The target was a four helix bundle protein from Planctomycetota.

Target sequence: MVKSHEELEVWQKAIDLVDSAYGIAVGLPDQERFGLISQLQRAAVSVPANIAEGAGRDSTKEFLRHLSIARGSLAEVSTFFVIIERRGYASPETLNAARALLDQVGRLLSGLQRYLRKKLDKA

Starting binder sequence: MPWFDQIREAMKMGVPMDILVLVLRYGADLKLTRKQLQKFLKWLIKNPGATREEVKKEMERVARS

Structure prediction before any mutation:
């Protein structure tokens, strides 16, 4: 369970990123439904899902493991945005907004990871 | 309403976080569109006590609609 203001903030921003990714997917052609659209949506939802699942663990080590998976999913989303841009499926303005959310989630994740590593070192 | 606001409203109505995570993951597995997910979230807000099985069943129904 998400238990602190910092954990909730990261989770809420990750939800904003998911909404943005779903919005981008609306503009993609139907031929991408089972490829790019599906993969983008799966990667995007994995971010807040891993944050929430990790926060529900009793172990700081397990929380950090889930946050590492979330960061990998962020990298996947970033890659899909590059592909979408190169295919011309979304405007630069739309992608820039989504990338700003992605960067913000990344910074919040990094801060949470640093905090948890310090906590683990003191345990 | 934007569907991230629908998620916040579902939390306010008492939907547990593990149910919201299930919705996100299973919705992606079912390849729900944004519109289908918004429709499902409207149902969830009105059914905050739904079990995991009830949530899955309703999501599958929405996927077929």
């Amino acid at each position: 369970m998400v238990k602190s203001h910092e954990e909730l903030e990261v989770w809420q921003k990750a939800i904003d990123l998911v909404d943005s990714a779903y919005g981008i997917a609306v503009g993609l052609p139907d031929q991408e439904r089972f490829g790019l659209i599906s993969q983008l949506q799966r990667a995007a939802v994995s971010v807040p899902a891993n944050i929430a699942e990790g926060a529900g663990r009793d172990s700081t080590k397990e929380f950090l493991r889930h946050l590492s998976i979330a960061r990998g999913s962020l990298a996947e989303v970033s890659t899909f945005f590059v592909i979408i841009e190169r295919r011309g499926y979304a405007s630069p303005e739309t992608l820039n907004a989504a990338r700003a959310l992605l960067d913000q989630v990344g910074r919040l994740l990094s801060g949470l990871q640093r905090y948890l590593r310090k906590k683990l070192d003191k345990a | 309403m934007p569907w991230f606001d629908q998620i916040r409203e579902a939390m306010k109505m008492g939907v547990p976080m593990d149910i919201l995570v299930l919705v996100l993951r299973y919705g992606a597995d079912l390849k729900l569109t944004r519109k289908q997910l918004q429709k499902f979230l409207k149902w969830l807000i009105k059914n905050p006590g739904a079990t995991r099985e009830e949530v899955k069943k309703e999501m599958e129904r929405v996927a077929r609609s």

Every structure here was predicted, and every shift in binding was computed from those structures rather than measured.

The first design made the change Arg8Gln in the binder's first helix, and its predicted affinity was lower. Arg8 had only grazed the target's Gln12, yet with glutamine the binder could not be placed reliably. So faint a contact did not explain the loss, and the starting design remained the running best.

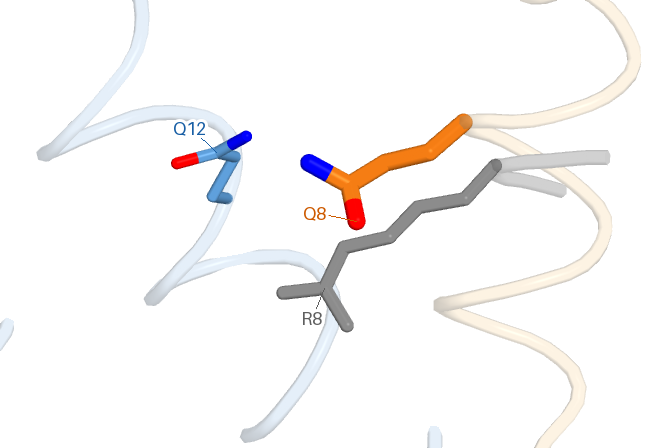
Arg8Gln beside target Gln12, with the old side chain in gray, the new one in orange and the target in blue. In every panel, a dashed line is a polar contact in that particular model; some don't hold up in repeat predictions, and the text doesn't count them.

Met17Ile, in the binder's second helix, was predicted to be damaging. Methionine had nestled against target Met1, Val2, Trp11 and Ala52, whereas the variant had no convincing bound arrangement. Perhaps this site needed a long, flexible side chain, and isoleucine branched too close to the backbone.

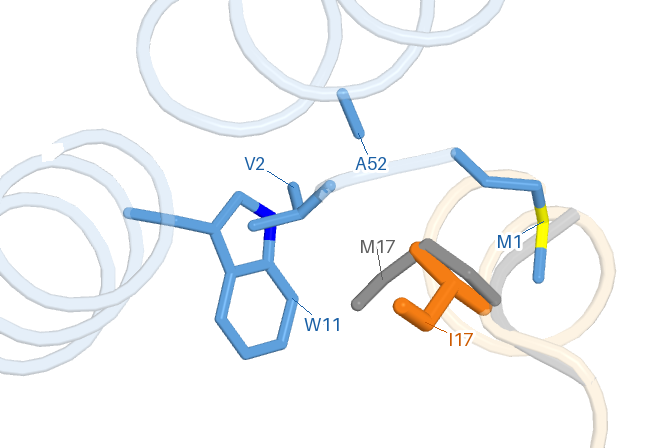
Met17Ile laid onto the earlier pose, with target Met1, Val2, Trp11 and Ala52.

Further along that helix, Leu24Phe was predicted to be strongly deleterious. Leucine had rested on the target's Val45, and with phenylalanine the binder's position became uncertain. Both side chains are hydrophobic, so the trouble probably lay in the size and shape of the ring.

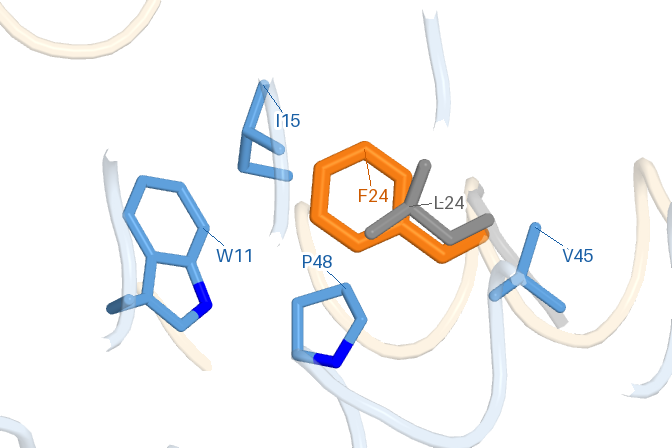
Leu24Phe superimposed on the earlier pose, with target Trp11, Ile15, Val45 and Pro48.

At the same position, Leu24Asp gave a much lower predicted affinity than the running best. No dependable interface emerged to replace leucine's contact with target Val45. Burying a carboxylate against a nonpolar surface strips away its water without supplying a partner, a likely cost here.

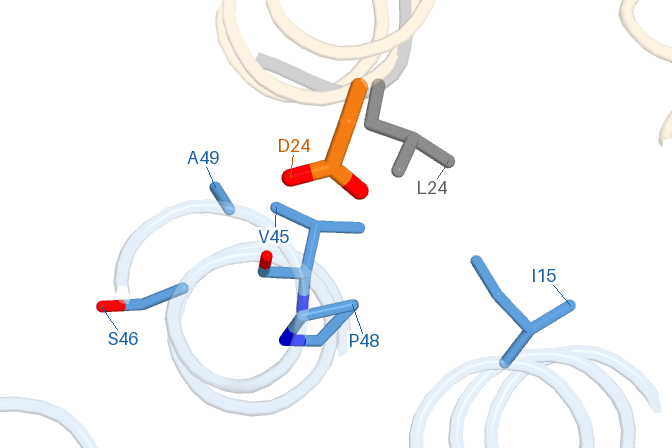
Leu24Asp laid onto the earlier pose, with target Ile15, Val45, Ser46, Pro48 and Ala49.

In the binder's third helix, Arg34Asp was predicted to be severely damaging. Arginine had formed a salt bridge with target Asp19 and leaned against Tyr22. The variant's placement was unresolved, but a negative charge near Asp19 would plausibly have turned attraction into repulsion.

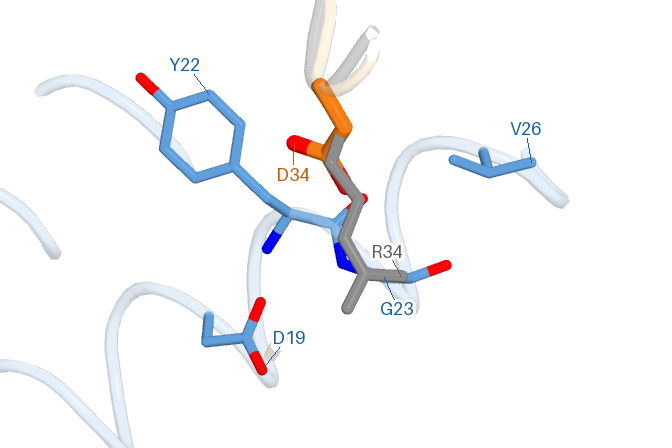
Arg34Asp overlaid on the earlier pose, with target Asp19, Tyr22, Gly23 and Val26.

The next design carried Arg34Lys, which was predicted to be deleterious, though less so than aspartate. Lysine kept the positive charge, but nothing trustworthy replaced arginine's contacts with target Asp19 and Tyr22. Charge alone was apparently insufficient, and arginine's flat, hydrogen-bonding end may have mattered.

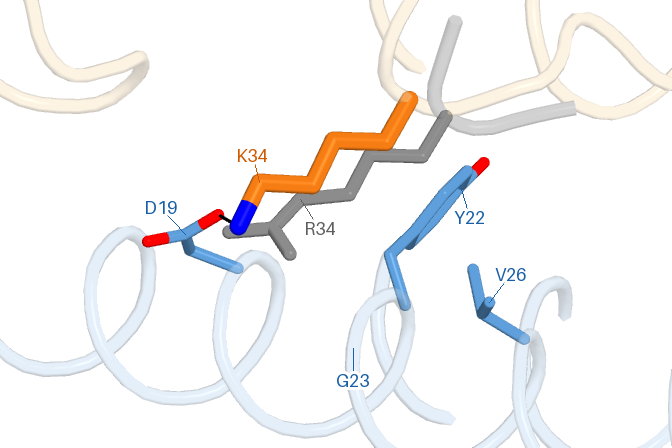
Arg34Lys with target Asp19, Tyr22, Gly23 and Val26.

Back in the second helix, Arg25Lys lowered the predicted affinity. Arginine had lain across target Ala49 while forming a salt bridge with Glu53, and the lysine variant yielded no clear complex. The longer reach of arginine may have helped it do both jobs at once.

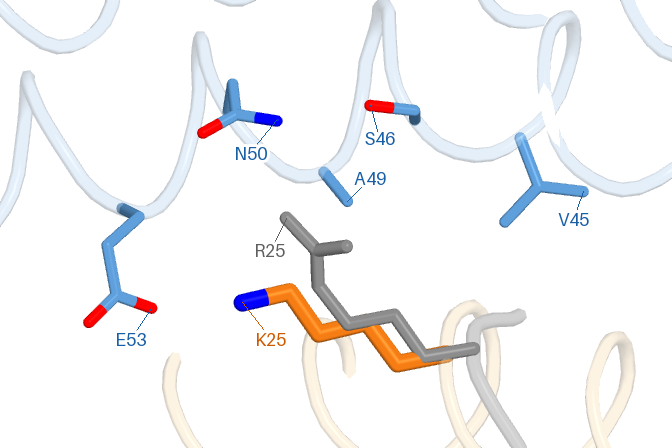
Arg25Lys with target Val45, Ser46, Ala49, Asn50 and Glu53.

Combining Met17Ile and Leu24Phe in that helix was predicted to be highly damaging. The original side chains had covered target Met1, Val2, Trp11, Ala52 and Val45, while the new pair left the binding mode in doubt. Each change had been unfavorable alone, and neither appeared to compensate for the other. The starting design was still the running best.

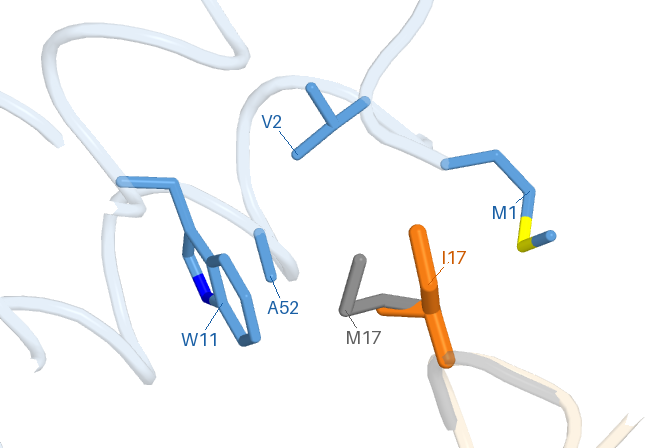
Met17Ile from the paired changes, laid onto the earlier pose, with target Met1, Val2, Trp11 and Ala52.

Phe4Lys, in the first helix, was predicted to be strongly advantageous. Phenylalanine had merely brushed target Ile15 and Asp16, but lysine formed a salt bridge with Asp16 and lay against Asp19. A polar side chain seemed to suit this acidic patch far better than a nonpolar ring. This design became the running best.

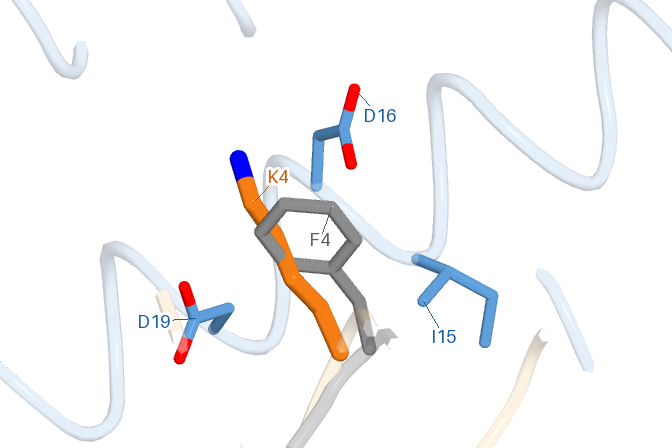
Phe4Lys with target Ile15, Asp16 and Asp19.

On that background, Leu24Ser in the second helix sent predicted affinity sharply lower. Leucine had been touching both Ile15 and Val45 of the target, and the serine variant could not be positioned with confidence. A small polar group presumably left that hydrophobic space unfilled. Taken with phenylalanine and aspartate, this suggested that both shape and nonpolar character counted.

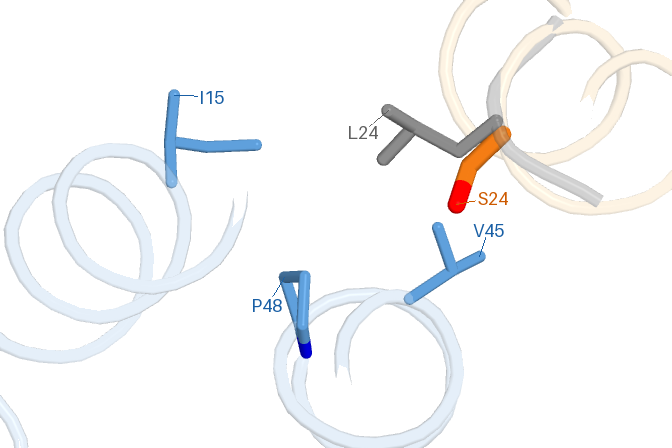
Leu24Ser superimposed on the earlier pose, with target Ile15, Val45 and Pro48.

Trp3His and Lys4His came together in the first helix and were predicted to be very deleterious. Tryptophan had contacted target Val18, Asp19 and Tyr22, with a hydrogen bond to Asp19, while lysine had supplied the salt bridge to Asp16. The histidines gave no reliable interface. Losing the broad indole ring may have hurt, but this design alone could not separate the changes.

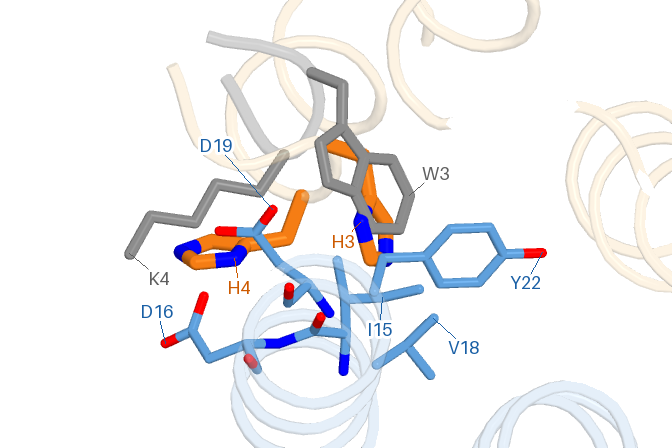
Trp3His and Lys4His laid onto the earlier pose, with target Ile15, Asp16, Val18, Asp19 and Tyr22.

Arg34Tyr and Leu37Met came together in the third helix and were predicted to be greatly beneficial. Arginine had held target Asp19 through a salt bridge and a hydrogen bond to its backbone. Tyrosine also hydrogen bonded to Asp19, and it spread over that residue, Tyr22, Gly23 and Val26. Leu37 had lacked a consistent contact in the running best, and methionine only skimmed target Tyr22.

Elsewhere, binder Ala28 met target Val45, the backbone of binder Trp3 gained a hydrogen bond to Asp19, and binder Lys4 traded its salt bridge with Asp16 for simple packing. Tyrosine's wider coverage offered a plausible explanation, although neither change was tested alone. Both were carried forward in the new running best.

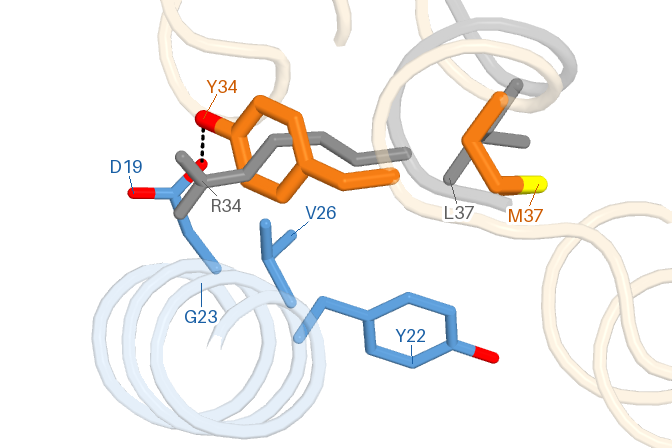
Arg34Tyr and Leu37Met with target Asp19, Tyr22, Gly23 and Val26.

Met17Gln, in the second helix, was predicted to be neutral. Glutamine preserved methionine's contacts with target Val2, Trp11 and Ala52, touched Met1 and hydrogen bonded to the backbone of Val2. Set beside the isoleucine result, this suggested that length and flexibility mattered more than strict hydrophobicity. The running best kept methionine.

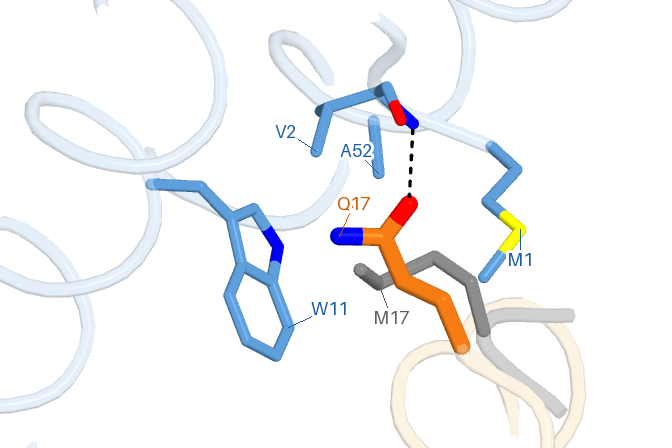
Met17Gln with target Met1, Val2, Trp11 and Ala52.

In the loop after the second helix, Lys31Ile brought a higher predicted affinity. Lysine had touched target Phe34 but held its positive charge close to Arg42. Isoleucine settled against target Arg33, Phe34 and Ser38, probably relieving repulsion while improving packing. Binder Ala28 also reached target Arg42, the backbone of binder Leu32 hydrogen bonded to Gln41, and binder Met37 closed onto Tyr22. This design took over as the running best.

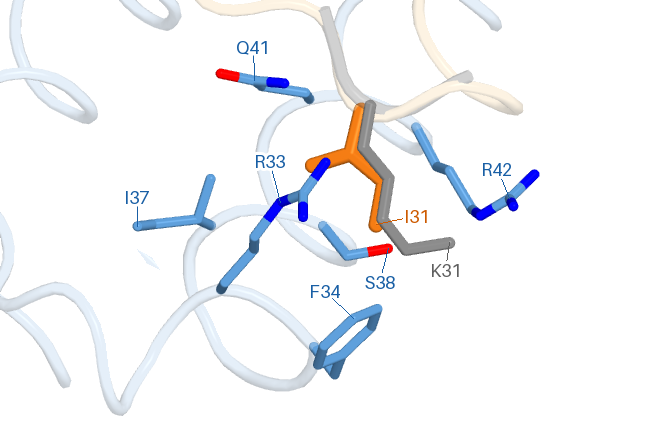
Lys31Ile with target Arg33, Phe34, Ile37, Ser38, Gln41 and Arg42.

Lys4His, now alone in the first helix, was predicted to be tolerated, with no clear gain, so lysine stayed. Lysine had contacted target Asp16 and Asp19, its backbone hydrogen bonding to the latter. Histidine contacted Ile15 and Asp19 and likewise hydrogen bonded to Asp19, so a polar partner seemed sufficient. That cast suspicion on Trp3His in the earlier pair, though the background had since changed.

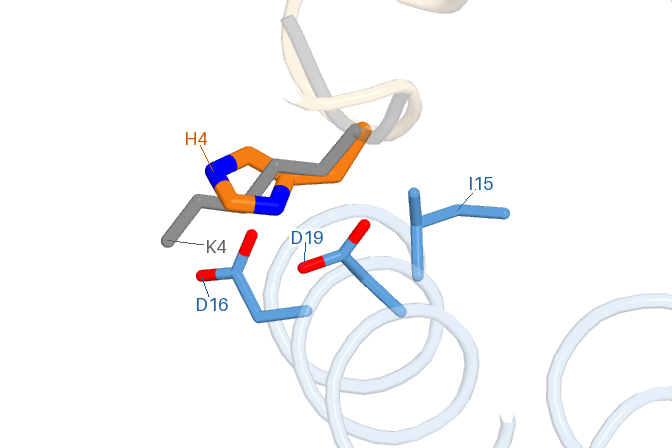
Lys4His with target Ile15, Asp16 and Asp19.

At the end of the second helix, Asp29Ala left predicted affinity about level and was not adopted. Aspartate had formed a salt bridge with target Arg42, whereas alanine made no lasting contact, and binder Ala28 lost touch with Arg42 too. The bridge may have been worth little, as often happens when water competes for both charges.

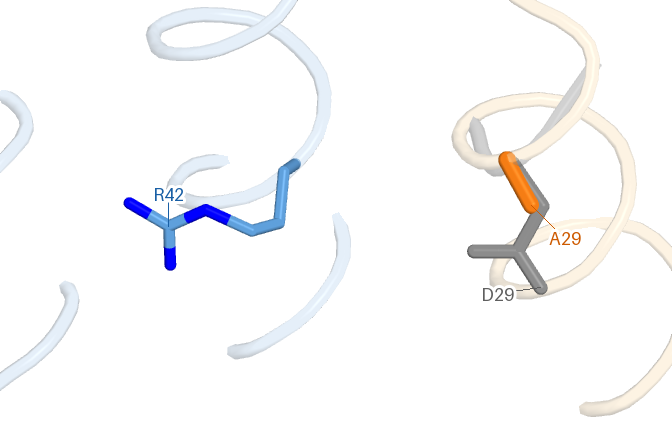
Asp29Ala beside target Arg42.

Asp29Ile, at the same site, was predicted to be neutral against the running best, which retained aspartate. Again the salt bridge and binder Ala28's contact with target Arg42 disappeared, and isoleucine found no regular partner. With small and bulky replacements faring alike, this position appeared to contribute little.

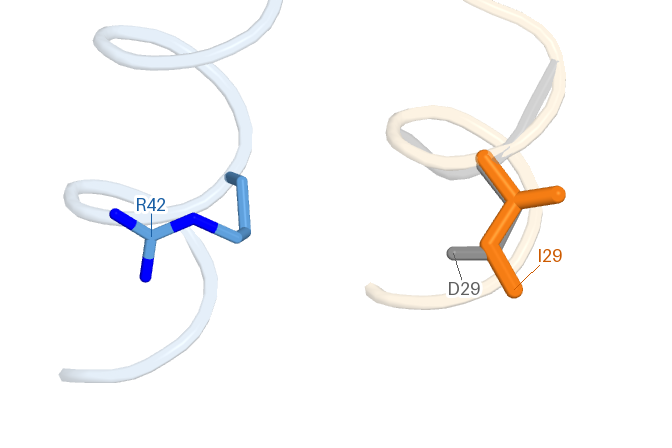
Asp29Ile beside target Arg42.

The best design overall carried Phe4Lys, Lys31Ile, Arg34Tyr and Leu37Met. Its interface was modelled with confidence, and its predicted affinity was much higher than that of the starting design.

Final binder sequence: MPWKDQIREAMKMGVPMDILVLVLRYGADLILTYKQMQKFLKWLIKNPGATREEVKKEMERVARS

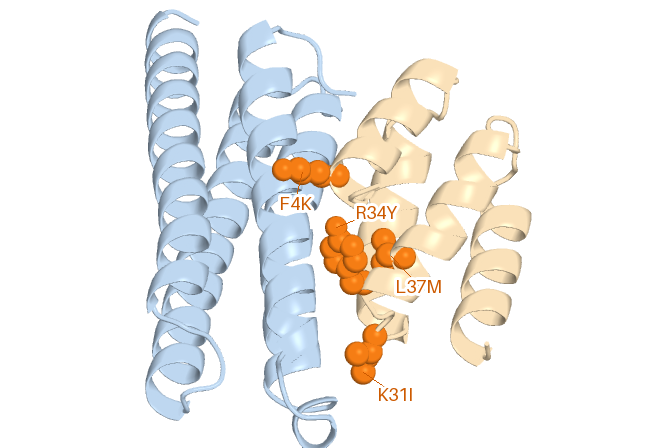
The whole final complex, with the target in pale blue, the binder in pale orange and side chains that differ from the start as orange spheres.

So what did this target want from a binder? At the center, the predictions favored leucine at binder position 24, fitted against target Ile15, Val45 and Pro48. Position 17 suited a long, flexible methionine or glutamine beside target Trp11, and position 25 suited arginine reaching to Glu53. Binder Ile7, Met11, Val21 and Ala28 added nonpolar packing, but were never varied.

Around target Asp16, Asp19 and Tyr22, the predictions favored a polar lysine or histidine at binder position 4, the pairing of Tyr34 with Met37, and probably tryptophan at position 3. In the binder's loop, they preferred nonpolar isoleucine at position 31 against target Phe34. Binder Arg8, which ended in a salt bridge with target Asp16, looked worth keeping, while position 29 was permissive.

The predictions argued against an aromatic, acidic or small polar side chain at binder position 24, early branching at 17, a nonpolar ring at 4, a positive charge at 31 and a negative one at 34. Even lysine in place of arginine was disfavored at 25 and 34, suggesting that side chains there needed to match the target in shape as well as chemistry.